# Minibinder substitutions at the surface of a YbaK-family domain

## The starting complex

The starting design is a 71-residue minibinder modelled against a YbaK/aminoacyl-tRNA synthetase-associated domain-containing protein from Candidatus Thorarchaeota. All structures and binding effects are computed, not measured.

Target: MDNNDLQNYIDENNIEAEILTMRGRVHSVEAASNELGVPPKRFIKTVVFLAKDEVVLAIVNGTDRASSKRIGKAIGILPPKLASPEEAFDLTGFEVGGTPPIAIKNAIVLIDPRVMEMTEVIGGGGTDRHLLRIKSEEIVKDTGAKIVRIRK

Starting design: DDEDDEKELENIVELLRKYSDNPKYFAYYLSLFVIYLDDADLKNDKKYKKLLKEFLKKFKSLGGKKVYIVV

Structure prediction before any mutation:
Amino acid sequence: MDNNDLQNYIDENNIEAEILTMRGRVHSVEAASNELGVPPKRFIKTVVFLAKDEVVLAIVNGTDRASSKRIGKAIGILPPKLASPEEAFDLTGFEVGGTPPIAIKNAIVLIDPRVMEMTEVIGGGGTDRHLLRIKSEEIVKDTGAKIVRIRK
Amino acid sequence: DDEDDEKELENIVELLRKYSDNPKYFAYYLSLFVIYLDDADLKNDKKYKKLLKEFLKKFKSLGGKKVYIVV
């Protein structure tokens, strides 16, 4: 899946969000911040964790560390591992570095409270050249995310 | 717990080594490594300082310029 599949999901579900097309590949919050003129603190990441049979999406601020131990405690499992790029693609449909905070089925979604401190955030937009501008509350509404401290 | 930090870092190191010839995947996990290493206050640890230097050289050889954070 790519930014077009994400756009279709947004349209089908009447989600208030915008996919942004970047001029170059997005390698860092700094590069994206400079291109968009948006402070770094508005950027979030969706990190894919995997335990035996559980796919967990950890949504944290871009500069924060997602803690596998805290994730495990939050949902009552052993600490999960970071997914390999093949696992992340197979389980989410999106490649690492473009994972959106919405539109992913069959995953437990956890969002760190620090993300909720920002009304509007910028996350992965389905590819390494696209970003998603969305309200933090819209993410919770779409995903049913559990708001819990998962940052270190 | 420092032991939990090292286990998480070692998992990232495994991914970095496995995907060292894929510039996109390497850049992604290197960005996580830098964040995790800084958060654990291990940038000056002898082992991780050497690893970071090694991975930054590899990233540069793949055409990479700067690694901080990905979305």

Acidic residues on the binder's first helix face target R65, K69 and K152. Leucines and tyrosines from both helices cover target L82–E86 and V96, and the C-terminal tail runs past target H27–E30 toward F43 and L131. Each trial modifies the baseline, the best design so far, and substitutions always refer to the binder.

## The helical face and the tail

Relative to the baseline, D5S, I12V and L32H in trial 1 give an equivalent predicted binder and are not retained. S5 replaces salt bridges to target R65 and K152 with a hydrogen bond to R65. V12 almost loses target L82, while H32 keeps that contact and adds target V47. These positions appear to have some latitude.

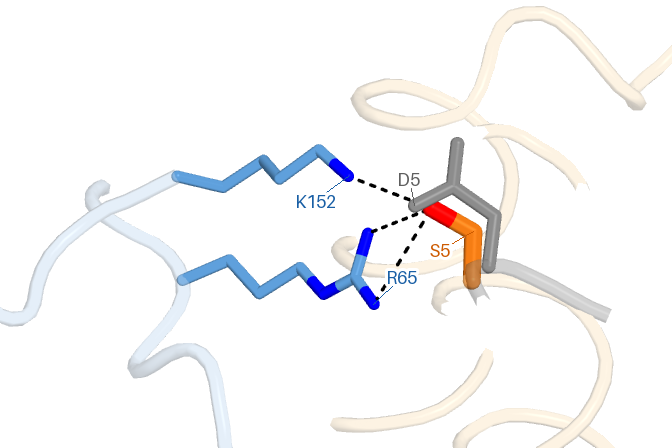
D5S beside target R65 and K152, with the old side chain gray, the new one orange and target residues blue. In every panel, a dashed line is a polar contact in that particular model; the text goes by what most predictions agree on, which may be fewer bonds.

In trial 2, N22H, Y68E and V70I rank above the baseline in the predictions and are carried forward. E68 hydrogen-bonds to target S28, which the tyrosine only grazed, despite lying near the like charge of target E30. The larger I70 settles against target H27. Position 22 makes no lasting contact, so a better-seated tail is the likely explanation.

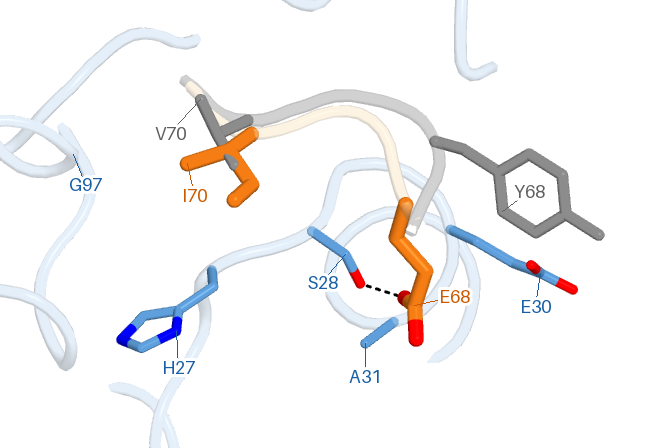
Y68E and V70I with target H27, S28 and E30.

The L15F, Y19P, Y36Q and I69L variant of trial 3 is expected to associate far less readily, and no reliable pose emerges. The original residues touch target L82 and S84, P85 and E86, R65, and V29, respectively. Proline may also disrupt the first helix, but no single cause can be assigned.

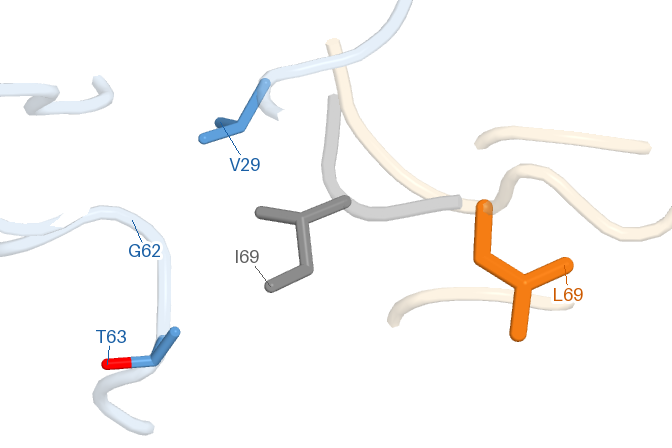
I69L near target V29, G62 and T63, with the variant laid onto the earlier pose.

With D1N and L15R in trial 4, the predicted hold on the target is far weaker, again without a dependable pose. D1 is peripheral, whereas L15 rests on target L82 and S84. A long, charged arginine plausibly fits poorly against this largely nonpolar patch.

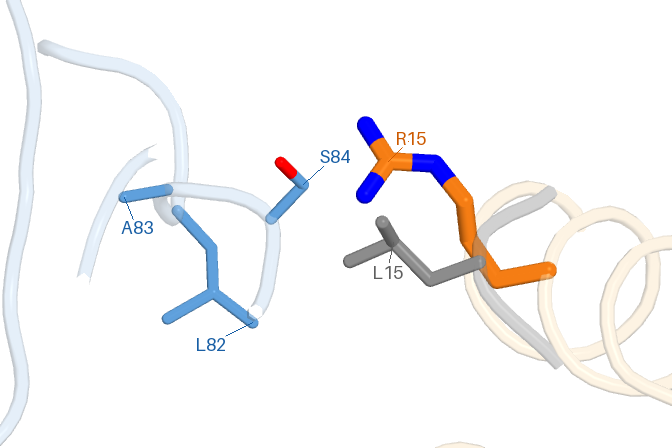
L15R with target L82, A83 and S84.

Together, E8D, Y19K, Y29F and Y36A reduce predicted binding in trial 5. D8 preserves the bonds to target R65 and S68, but K19 largely withdraws from target P85 and E86. F29 and A36 lack the hydroxyls that could bond to the backbone of target A83 and A66. The loss of tyrosine contacts probably contributes.

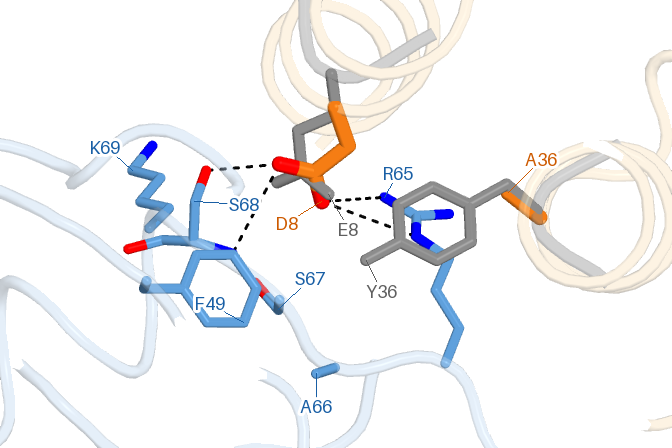
E8D and Y36A with target R65, A66 and S68.

Trial 6 combines N11I, Y25M and Y29K, giving a much poorer predicted binder whose placement is uncertain. The replaced residues hydrogen-bond to target L82, E95 and A83, respectively, and both rings lie on target P85. Flexible methionine and lysine are unlikely to reproduce that flat packing.

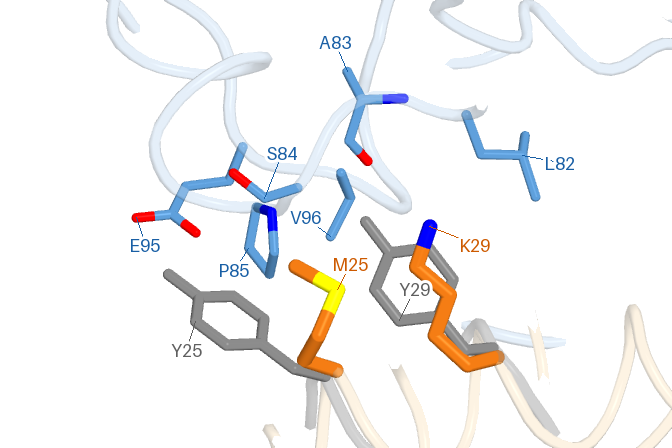
Y25M and Y29K near target A83, P85, E95 and V96, with the variant laid onto the earlier pose.

In trial 7, K7E, N11Q, K66D and E68F place the design below the computed baseline. E7 stays clear of the target, and Q11 keeps the bond to target L82. D66 forfeits the salt bridge to target E30, and F68 moves from target S28 to V26 and H27. Binder I69 loses its backbone bond to target V29, suggesting a displaced tail.

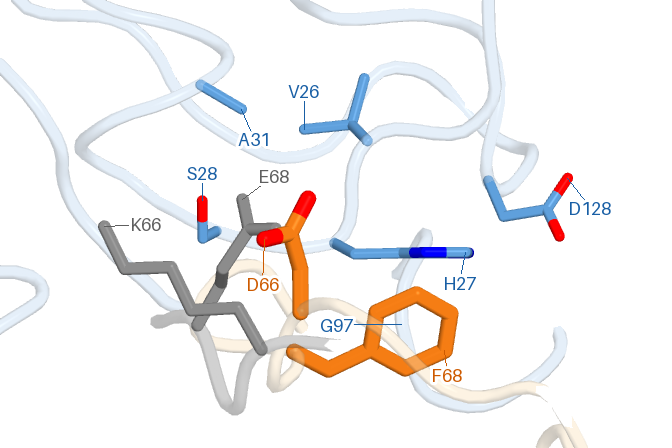
E68F and K66D with target V26, H27 and S28, with the old binder laid onto the new pose.

## The basic patch and the neighboring loops

The D4E, E8Q and K43E variant of trial 8 is predicted to associate much less readily. E4 lacks the salt bridge that D4 makes to target K69. Neutral Q8 reduces the salt bridge with target R65 to a hydrogen bond and loses its bonds to target S68. Position 43 is off the interface, so weaker charge pairing is a reasonable inference.

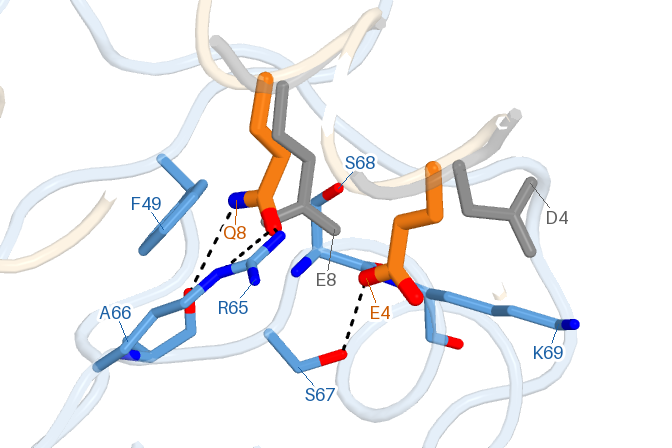
E8Q and D4E with target R65, S68 and K69.

With L15I and I70Y in trial 9, the modelled hold is stronger, and this variant becomes the baseline. I15 keeps target S84 but releases L82, while binder Y29 gains packing on target L82, S84 and V96. Y70 rests on target H27, as isoleucine did. Repacking around Y29 may explain the gain, although neither substitution is tested alone.

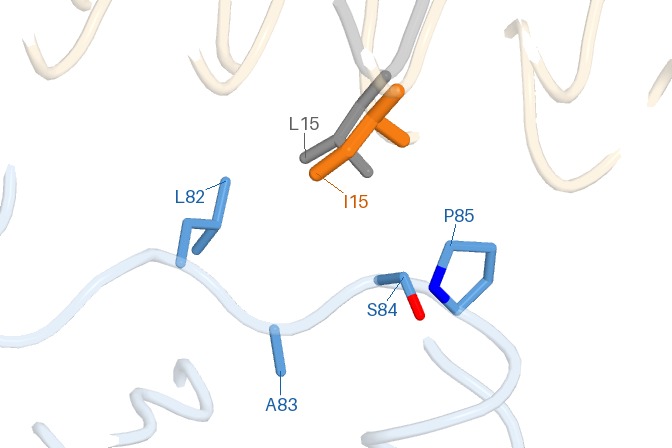
L15I with target L82, S84 and P85.

In trial 10, E8Q and A27H sharply reduce predicted binding. Q8 hydrogen-bonds to target R65 and the backbone of A66 and S68, but cannot form a salt bridge. Binder D4 also loses its pairing with target K69. The new histidine only brushes target H27, pointing to the missing charge as the likelier cause.

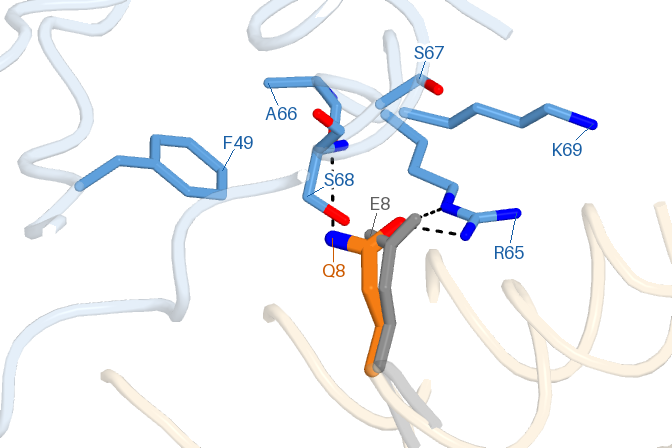
E8Q with target R65, A66 and S68.

Relative to the baseline, D5Y, E8M, Y28L and D39L in trial 11 make a far poorer predicted binder, with no credible pose. Three acids around target R65 disappear at once, along with the ring covering target V96 and G97. Uncharged replacements presumably complement this basic surface poorly.

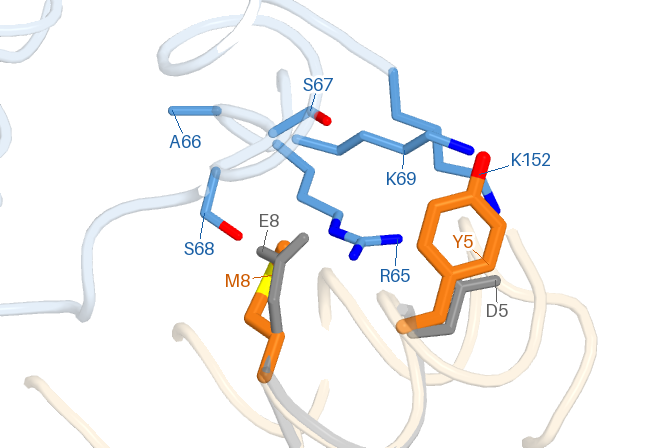
E8M and D5Y near target R65, S68 and K152, with the variant laid onto the earlier pose.

Computation ranks E8Q, D39S, E68Y and Y70V below the baseline in trial 12. Q8 loses the salt bridge to target R65, although S39 still touches that arginine. Returning the tail to its starting residues removes the hydrogen bond to target S28 and most contact with H27. Either region could account for the decline.

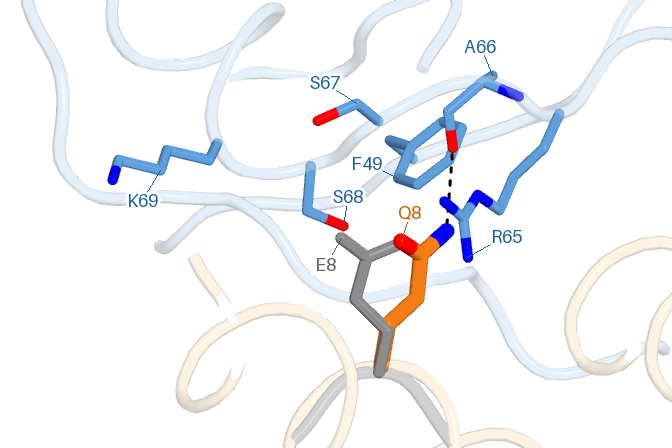
E8Q with target R65, A66 and S68.

The E8Q, A27H and D39S variant of trial 13 is expected to associate less readily. Q8 hydrogen-bonds to target R65 and S68 without pairing charges, and binder D4 switches from target K69 to R65. The histidine makes no stable contact. Only D39S, still packed on target R65, distinguishes this variant from trial 10, so serine appears to soften the loss.

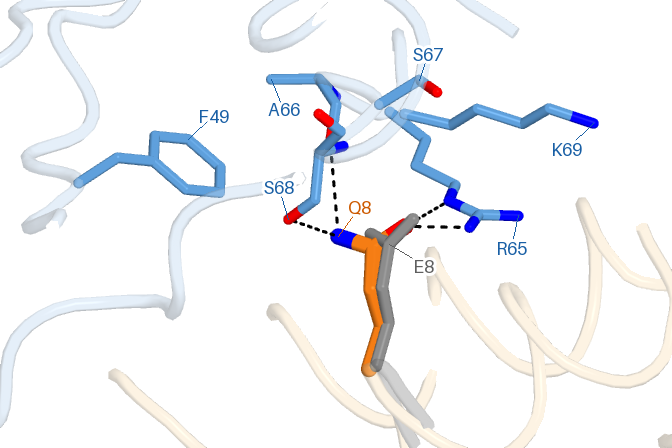
E8Q beside target R65, S68 and K69.

With D5E, I35M, Y36Q and A40P in trial 14, the predicted hold is essentially unchanged, and the baseline stands. E5 retains only the bridge to target K152, and binder E8 switches from target R65 to K152. M35 adds target T63, Q36 trades the bond to target A66 for one to R65, and P40 sits clear. This patch seems to accept alternative polar pairings.

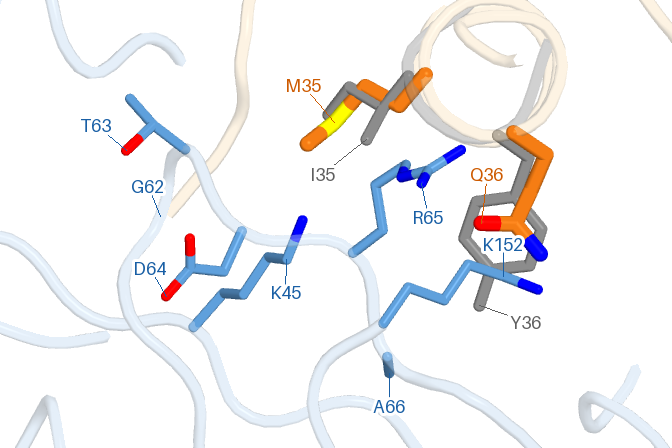
I35M and Y36Q with target T63, R65 and A66.

## The interface rim and the hydrophobic contacts

In trial 15, D1N, D4E, N11Y and K24L reduce predicted binding. N1 and E4 lose salt bridges to target K69, and L24 loses one to target D128. Y11 adds a bond to the backbone of target S84, but binder E8 and I15 give up contacts with target S68 and S84. The bulky ring may unsettle the helix.

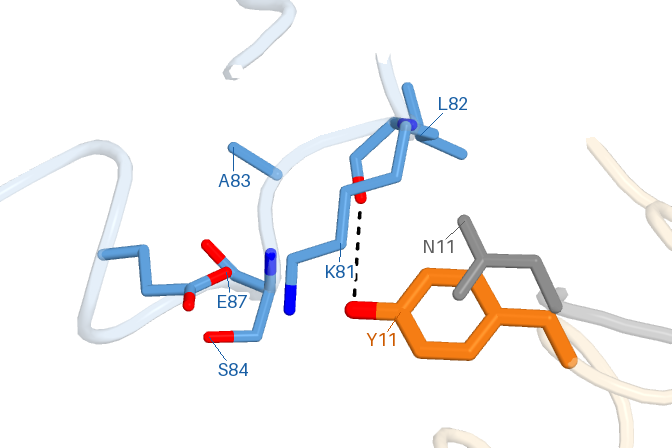
N11Y with target K81, L82 and S84.

Relative to the baseline, D4E, N11E, D39S and D41G in trial 16 give a better predicted binder and are adopted. E11 keeps the bond to the backbone of target L82 and adds packing on K81, whose positive charge may suit it. S39 gains a hydrogen bond to target R65, and G41 makes no steady contact. E4 touches target K69 without the former salt bridge, which is evidently dispensable here.

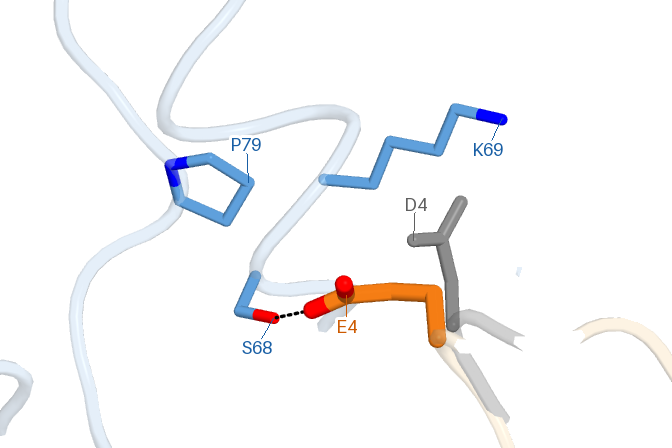
D4E with target S68 and K69.

In trial 17, E8Y and V71L fall far below the baseline in the predictions. Y8 abandons target R65 and S68 for F49 and L82, while binder D5 and I35 also lose R65. L71 keeps target F43 and L131 but leaves G123 and G124. The new hydrophobic packing apparently fails to offset the dismantled polar network.

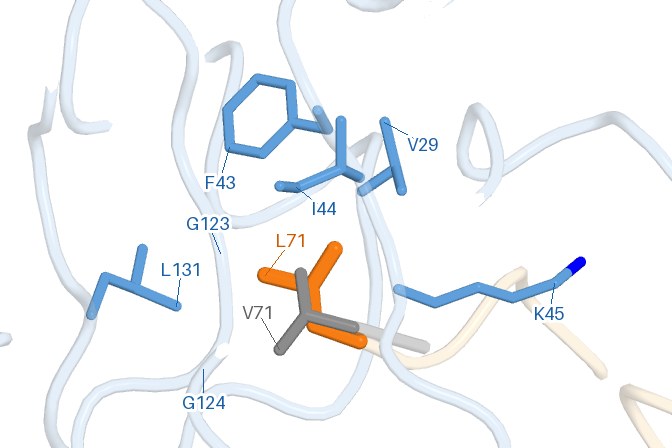
V71L with target F43, G123, G124 and L131.

The E11Y, Y25W and Y29W variant of trial 18 is predicted to associate far less readily. Y11 leaves target K81 and bonds to the S84 backbone. W25 retains its contacts and adds target E86, while W29 loses target V96 and the bond to A83. Binder E8 also loses its bond to the target S68 backbone, suggesting that the larger rings shift the helices.

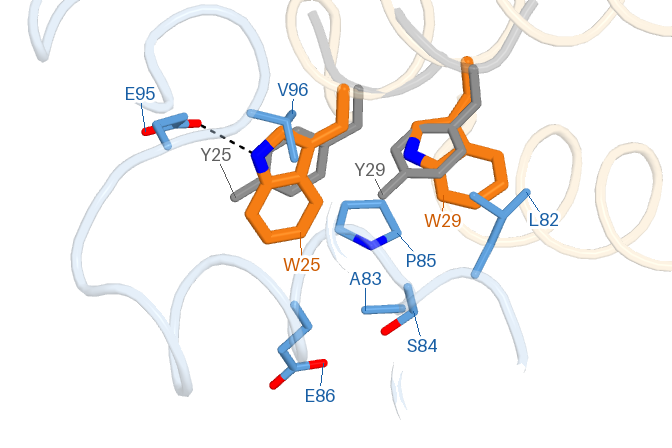
Y29W and Y25W with target A83, P85, E95 and V96.

## The complete interface

The best design comes from trial 16 and carries D4E, N11E, L15I, N22H, D39S, D41G, Y68E and V70Y. Its modelled interface is confident, and it is predicted to bind far better than the starting design.

Final design: DDEEDEKELEEIVEILRKYSDHPKYFAYYLSLFVIYLDSAGLKNDKKYKKLLKEFLKKFKSLGGKKVEIYV

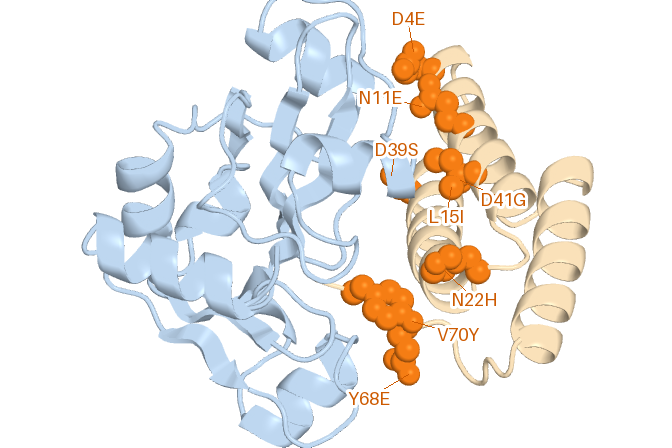
The final complex, with the target pale blue, the binder pale orange and side chains that differ from the start as orange spheres.

Because substitutions come in groups, preferences at individual positions remain inferences. The predictions most consistently favor glutamate at binder position 8, engaging target R65 and S68. Every variant replacing it fares worse, including one with aspartate. Nearby positions 5, 35 and 36 allow more variation, and serine suits position 39.

Across target K81–E86 and V96, the predictions favor glutamate at binder position 11, a medium aliphatic residue at 15, and tyrosines at 19, 25, 28 and 29 for packing, with hydrogen bonds from all but Y28. In the tail, they favor K66 opposite target E30, E68 at target S28, I69 along target V29, isoleucine or tyrosine at 70 against target H27, and a compact V71 beside target F43 and L131. They disfavor neutralizing position 8, placing arginine at 15, introducing aromatic rings at 11, 15 or 68, and replacing the central tyrosines with flexible chains or tryptophan.